The target is a GIY-YIG nuclease family protein from Ruminococcus sp., possibly a single domain of it: MYYVYILRCSGDRLYTGITTDPARRLREHSGDCAGGAKFTRAYKPDSYEALWQTDTRSRAQSLEYRIKKLERSRKTALIADNSLMEEYFGAELSGAFTRLSVSDKEI

The starting binder is a 65-residue minibinder: SEEELFKMLMKQFGGDQEIAPDLREDFEGFLRFMRENGLDNKSPDEILDMFHDYLDYLQEEEQQQ

Predicted structure:
Amino acid sequence: MYYVYILRCSGDRLYTGITTDPARRLREHSGDCAGGAKFTRAYKPDSYEALWQTDTRSRAQSLEYRIKKLERSRKTALIADNSLMEEYFGAELSGAFTRLSVSDKEI
Amino acid sequence: SEEELFKMLMKQFGGDQEIAPDLREDFEGFLRFMRENGLDNKSPDEILDMFHDYLDYLQEEEQQQ
Repeated sequence: MYYVYILRCSGDRLYTGITTDPARRLREHSGDCAGGAKFTRAYKPDSYEALWQTDTRSRAQSLEYRIKKLERSRKTALIADNSLMEEYFGAELSGAFTRLSVSDKEI
Repeated sequence: SEEELFKMLMKQFGGDQEIAPDLREDFEGFLRFMRENGLDNKSPDEILDMFHDYLDYLQEEEQQQ
């Protein structure tokens, strides 16, 4: 399984990425594992704001890129209202993803 | 060639034609950055890996505005 995520970092910044293991990826961003992302070294991660699951890497990479290109206000709206997935990206792409709930005890 | 590299990149994104114009623009900007900094002698696989780092850089720079 592949996951697309939005991570809230220090300085009220949002980072979008992909992973096969969200719990491990969050530890990598926080410095629990070697090789944290260059971006998160400058801005310490806080928590996942959003998490989507899909079954192919290429779909994950497509959604990641589209979310990266969104203005911040649209990213924030999407975090709060997943129905915007279809409005922003179309039914075919959005239908390939399942939005997962995020919780500190789950991640 | 640049076109061959872009075809490889599009395959990584599942042939998503809706992002293709923006992706090409970002990739062309990245290749200009590579040439200006003397990094234009890398292998195709290295170039694509570095491009993904470039996309992360663009994301960071955008949020500083």

All structures and binding outcomes here are computational predictions, and none comes from an experiment.

The site has two parts. One is a helical stretch of the target that presents Q61, S62, Y65, R66, K68 and K69. The other is a strand running from R13 to T16, with the loop residue F39 nearby. The binder's first two helices and the loop between them meet the helical stretch, while its third helix reaches across to the strand. Each mutant is compared with the reference, meaning the best design so far, which is initially the starting binder.

The first mutant is Q12T+F13H+D26V. In the binder's first helix, Q12 grazes target S58 and Q61, while F13 rests against Q61 and Y65 and has a backbone hydrogen bond with S62. D26, in the second helix, hydrogen-bonds to target Y65 and forms a salt bridge with K69. The predicted interaction with the target suffers badly. The mutant cannot be placed reliably, so its contacts are unknown. Valine cannot supply the polar bonds of D26, and histidine is smaller and more polar than phenylalanine, so either could contribute.

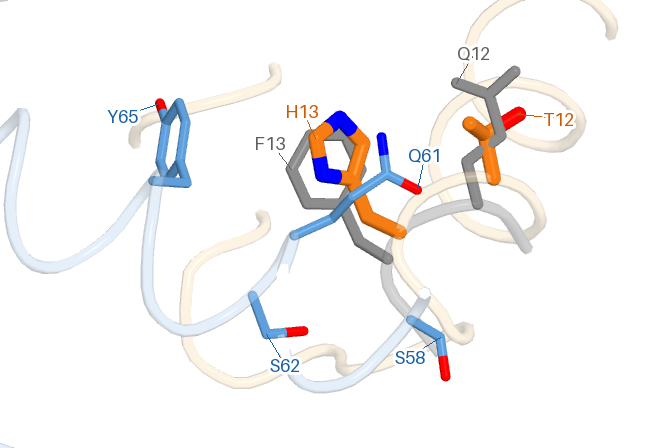
Binder mutations F13H and Q12T overlaid on the reference pose near target S58, Q61, S62 and Y65, with old side chains in gray, new ones in orange and target residues in blue. Throughout, dashed lines are the polar contacts of just the one model drawn; some don't hold up in repeat predictions, and the text doesn't count them.

Next is L23Q+Q63I+Q64D. Binder L23, in the second helix, lies against target Y65. In the third helix, Q63 contacts target R13 and L14 with hydrogen bonds involving backbone atoms, and Q64 brushes R13 and Y43. The outcome for modelled engagement is a large loss, and no dependable pose emerges. Plausibly glutamine is a poorer neighbor for the tyrosine ring, or isoleucine fails because its side chain cannot hydrogen-bond to the strand.

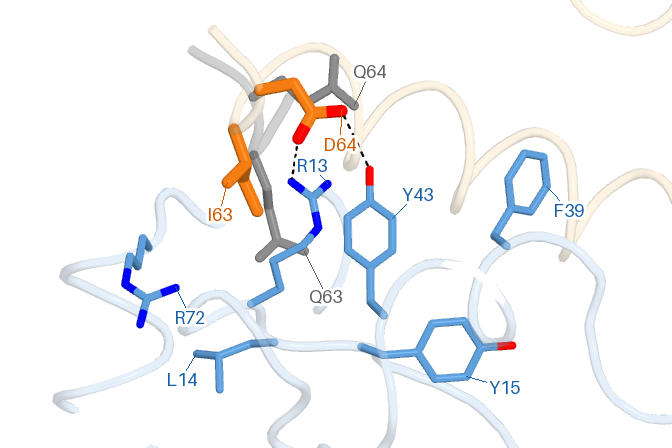
Q63I and Q64D with target R13, L14, Y15, F39, Y43 and R72.

F13Y+L55E+E62P changes the binder's ring beside target Q61 and Y65, along with two third-helix residues: L55, which leans on Y65, and E62, which only skims K68. Predicted engagement is comparable to the reference, which stays in place. Y13 keeps the phenylalanine's contacts, E55 makes only glancing contact with Y65 and K68, and P62 just reaches R13. Binder Q63 also loses its contact with R13 and its bond to the L14 backbone. Preserving the aromatic ring may help, though the contacts do not explain why these losses cost so little.

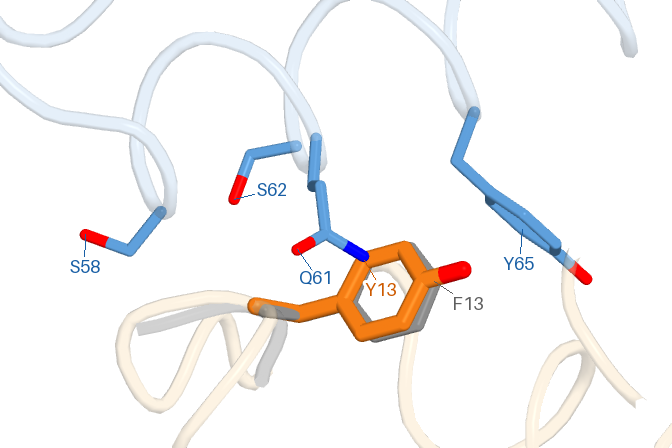
F13Y beside target S58, Q61, S62 and Y65.

In D16K+D22N+Q59L, the binder's loop residue D16 starts out touching target S62 and paired with R66. D22, in the second helix, sits against Y65. Q59, in the third, contacts Y15, T16 and K68 and hydrogen-bonds to the T16 backbone. Applied to this binder, the set is predicted to be strongly detrimental, leaving its position on the target uncertain. Lysine would put a positive charge beside R66, and leucine cannot bond to T16. Both are reasonable suspects, but neither is isolated.

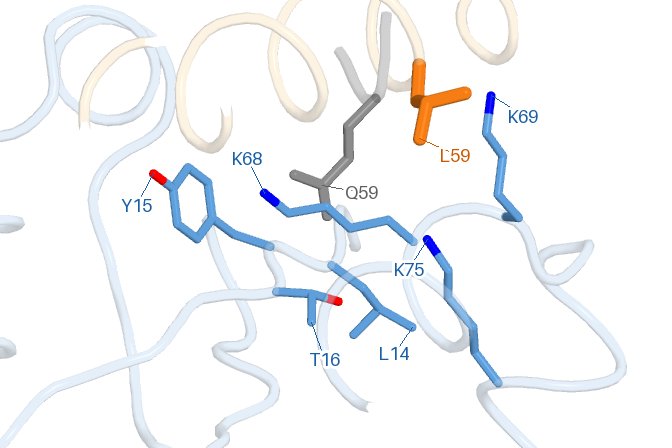
Q59L among target L14, Y15, T16, K68, K69 and K75.

L55P alone replaces the binder leucine that leans on target Y65. The modelled interaction suffers, and the binding mode is unresolved. Since glutamate was tolerated here in combination, losing the leucine's contact seems an incomplete explanation. Proline lacks the backbone NH that a helix needs, and it may distort the third helix where it faces the target.

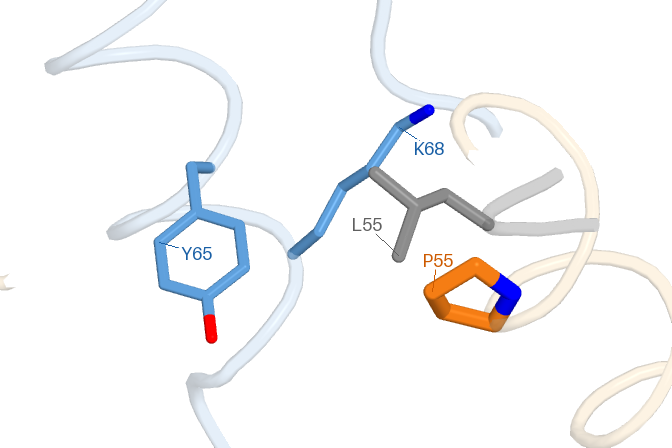
L55P next to target Y65 and K68.

F13L+Q59I+Q64E alters the binder's contact with target Q61 and Y65, its link to the T16 backbone, and its light touch on R13 and Y43. The computed outcome for engagement is a loss. L13 still meets Q61, S62 and Y65 but lacks the backbone hydrogen bond. I59 retains only K68, and E64 remains peripheral. Elsewhere, binder D53 and Y57 replace E60 against target F39, E60 takes over from Q63 in a backbone bond with R13, and D16 leaves S62. The separation of position 59 from the strand is a likely cost, though the mutations at 13 and 64 may share the blame.

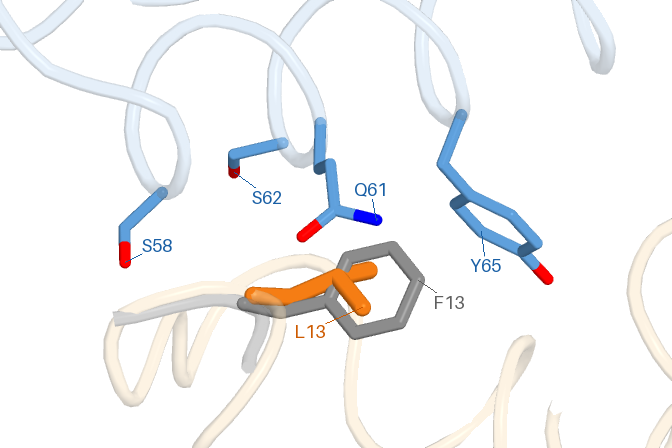
F13L with target S58, Q61, S62 and Y65.

E18A trims a glutamate in the binder's second helix that lies along target R66 and forms a salt bridge with it. Predicted engagement is about level with the reference, and the mutation is not kept. Alanine hardly reaches the arginine. The bridge thus appears dispensable, perhaps because binder D16 already pairs with R66.

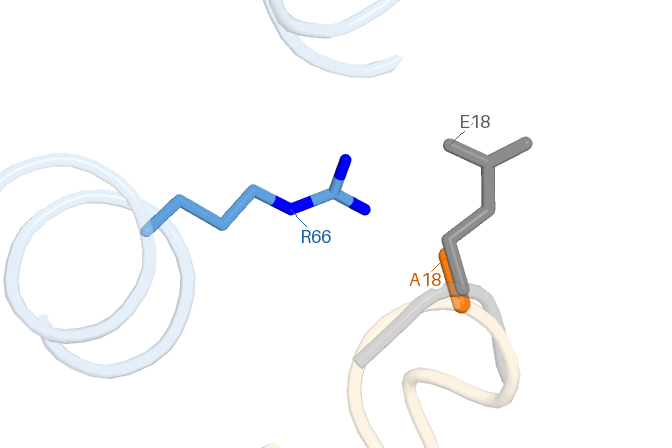
E18A beside target R66.

L55W puts a large aromatic side chain where the binder's leucine meets target Y65. This is predicted to be detrimental to binding, and the model settles on no clear pose. Tryptophan may be too bulky for the space. Taken with the proline and glutamate mutants, this suggests that fit and helix geometry matter more at 55 than hydrophobicity.

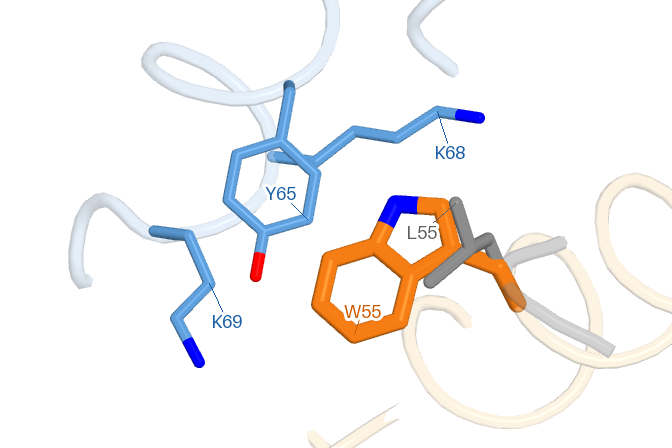
L55W near target Y65, K68 and K69.

G14Y+H52S+Q59H combines changes at two marginal binder positions, loop G14 near target S58 and third-helix H52 near Q61, with replacement of the glutamine bonded to T16. The predicted interaction suffers heavily, with no trustworthy placement. A rigid histidine ring may not reproduce the glutamine's reach. The loop may also need the conformational freedom of glycine, and these effects cannot be separated.

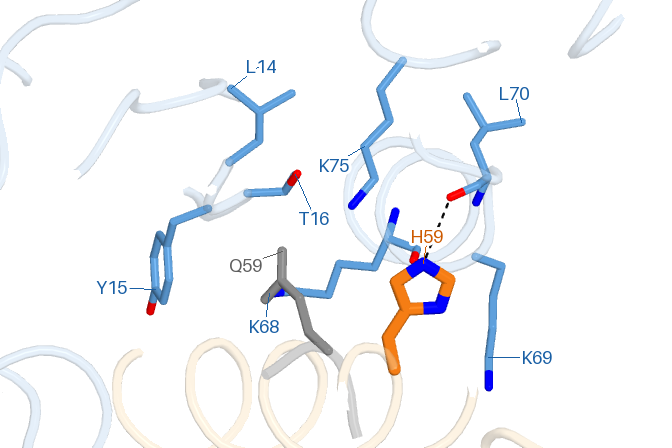
Q59H among target L14, Y15, T16, K68, K69, L70 and K75.

I19T changes a second-helix residue of the binder that nestles against target Y65 and R66. The outcome for predicted engagement is a large loss from this mutation alone. There is no reliable complex to inspect, but threonine is shorter and more polar. Isoleucine probably provides a well-fitted nonpolar surface for the tyrosine ring and the aliphatic part of the arginine.

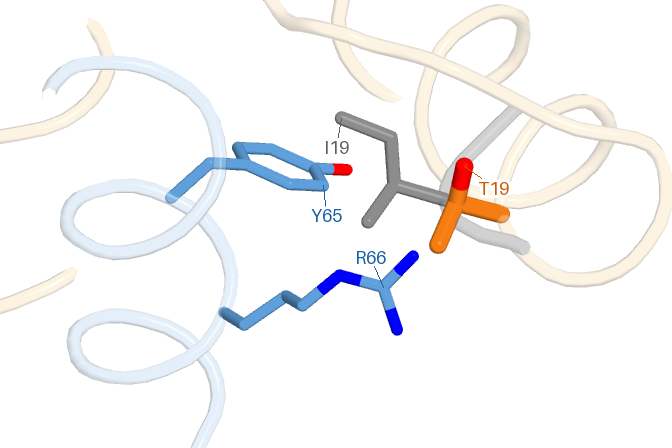
I19T against target Y65 and R66.

Q59W tests the binder glutamine between target Y15, T16 and K68 on its own. Modelled engagement is reduced relative to the reference, and the pose becomes uncertain. The indole probably fits poorly where a slender, flexible side chain reaches the T16 backbone. That reading also agrees with the mutants carrying leucine, isoleucine or histidine here.

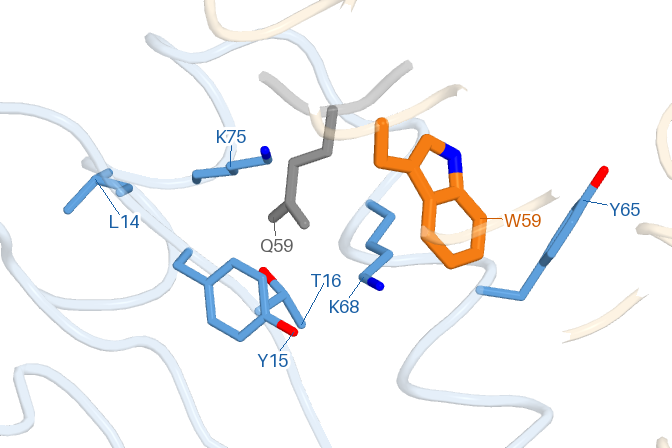
Q59W with target L14, Y15, T16, Y65, K68 and K75.

Y54F removes a hydroxyl from a third-helix residue of the binder that has no persistent contact with the target. It is predicted to be beneficial for binding, and the mutant becomes the reference. F54 has no persistent contact either, so direct interactions do not explain the gain. An effect on how the binder's own helices fit together is possible.

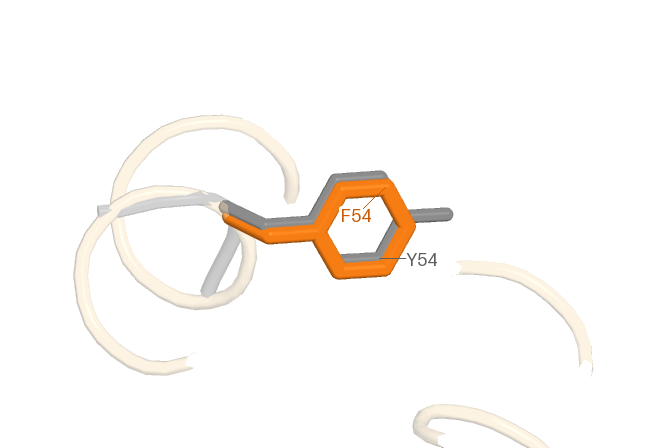
Y54F, with no target residue near enough to be drawn.

On that background comes E18G+Q59E+Q63D. Binder E18 pairs with target R66. Q59 contacts Y15 and K68 and hydrogen-bonds to both the backbone and side chain of T16. Q63 lies against R13 and L14, bonding to the L14 backbone. The predicted interaction benefits greatly, and all three mutations join Y54F in the reference.

E59 keeps the bonds to T16 and adds salt bridges with K68 and K75. D63 keeps the bond to L14 and gains a salt bridge with R72, while G18 gives up the R66 bridge. Elsewhere, binder F13 and D16 gain contacts with S62, E60 replaces Q64 as the hydrogen-bond partner of Y43, and D56 no longer sits close to the like charge of target E64. The likely explanation is that the new acids complement a basic patch while preserving the links to the strand, although no mutant tests either alone.

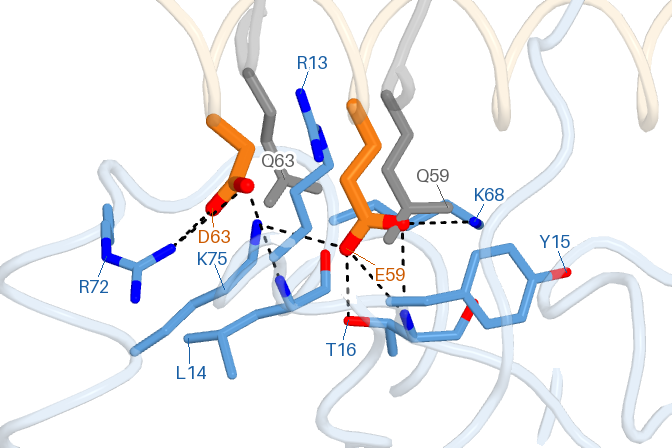
Q59E and Q63D with target R13, L14, Y15, T16, K68, R72 and K75.

I19Y+E59I+Q64L replaces the binder's isoleucine against target Y65 and R66, its glutamate linking T16, K68 and K75, and a glutamine now resting on R13. The computed outcome is a large loss of engagement, without a credible pose. Isoleucine at 59 can form neither the side-chain hydrogen bonds nor the salt bridges. Tyrosine may also overfill position 19, where the smaller threonine fared poorly too.

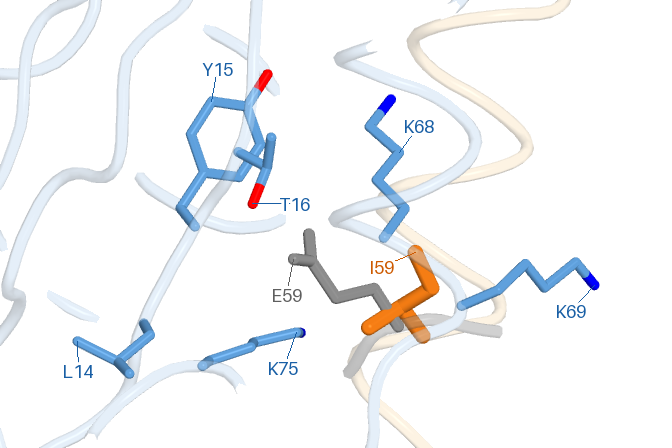
E59I among target L14, Y15, T16, K68, K69 and K75.

F13Y+D16Q+E59V changes the binder's ring against target Q61, S62 and Y65, its aspartate bonded to S62 and R66, and again the glutamate at 59. Predicted engagement falls far below the reference, and the placement is unreliable. F13Y was tolerated in an earlier combination, so suspicion falls mainly on the lost acids. With E18 already gone, D16Q would leave R66 without a salt-bridge partner.

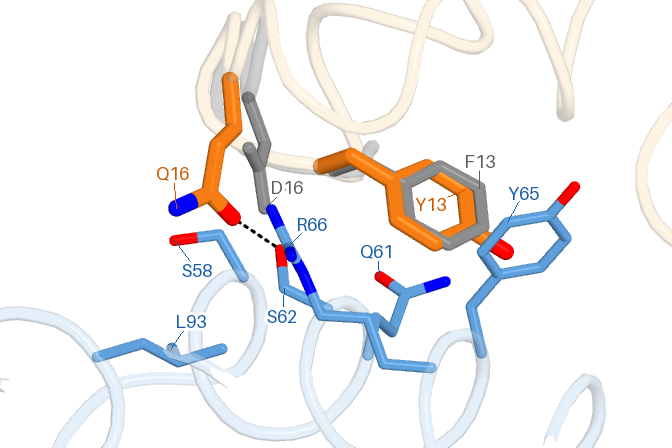
F13Y and D16Q near target S58, Q61, S62, Y65, R66 and L93.

D56W replaces a third-helix aspartate of the binder that rests against target Y15, hydrogen-bonds to it and pairs with K68. The mutation is predicted to be severely detrimental to binding, and no convincing complex forms in the model. Lost charge, lost hydrogen bonding and added bulk could each contribute.

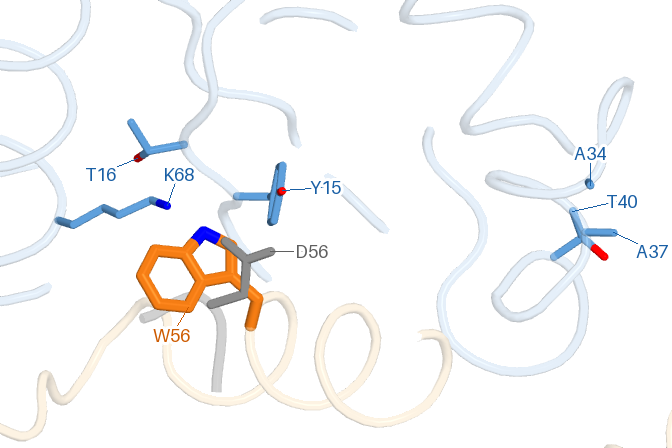
D56W with target Y15, T16, A34, A37, T40 and K68.

The best design carries E18G+Y54F+Q59E+Q63D and is predicted to bind far better than the starting binder, with a confidently modelled interface: SEEELFKMLMKQFGGDQGIAPDLREDFEGFLRFMRENGLDNKSPDEILDMFHDFLDYLEEEEDQQ

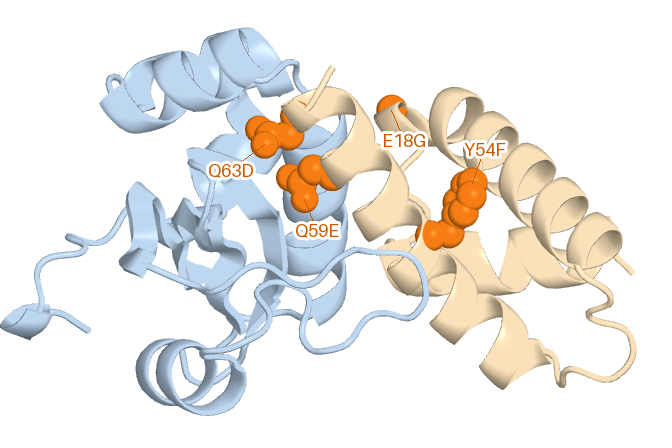
The final complex, with the target in pale blue, the binder in pale orange and side chains that differ from the start as orange spheres.

The predictions favor a binder that surrounds target Y65 with well-fitted side chains and meets the nearby basic residues with acids. Around Y65, they favor isoleucine at binder position 19, with an aromatic ring at 13 and leucines retained at 23 and 55. In the final model, D16 pairs with target R66, D26 with K69, D56 with K68, E59 with K68 and K75, and D63 with R72. The acids at 56, 59 and 63 also hydrogen-bond to target Y15, T16 and L14, so they seem to need the right reach as well as the right charge. Binder F33, D53, F54 and Y57 gather around target F39 in that model, a patch the mutants leave largely unexplored, while position 18 appears not to need its acid.

The predictions argue against threonine at 19, proline at 55, and tryptophan at 55, 56 or 59. Less directly, because the evidence comes from combined mutations, they disfavor removing the charge at 16 or 26 and placing an aliphatic side chain at 59 or 63.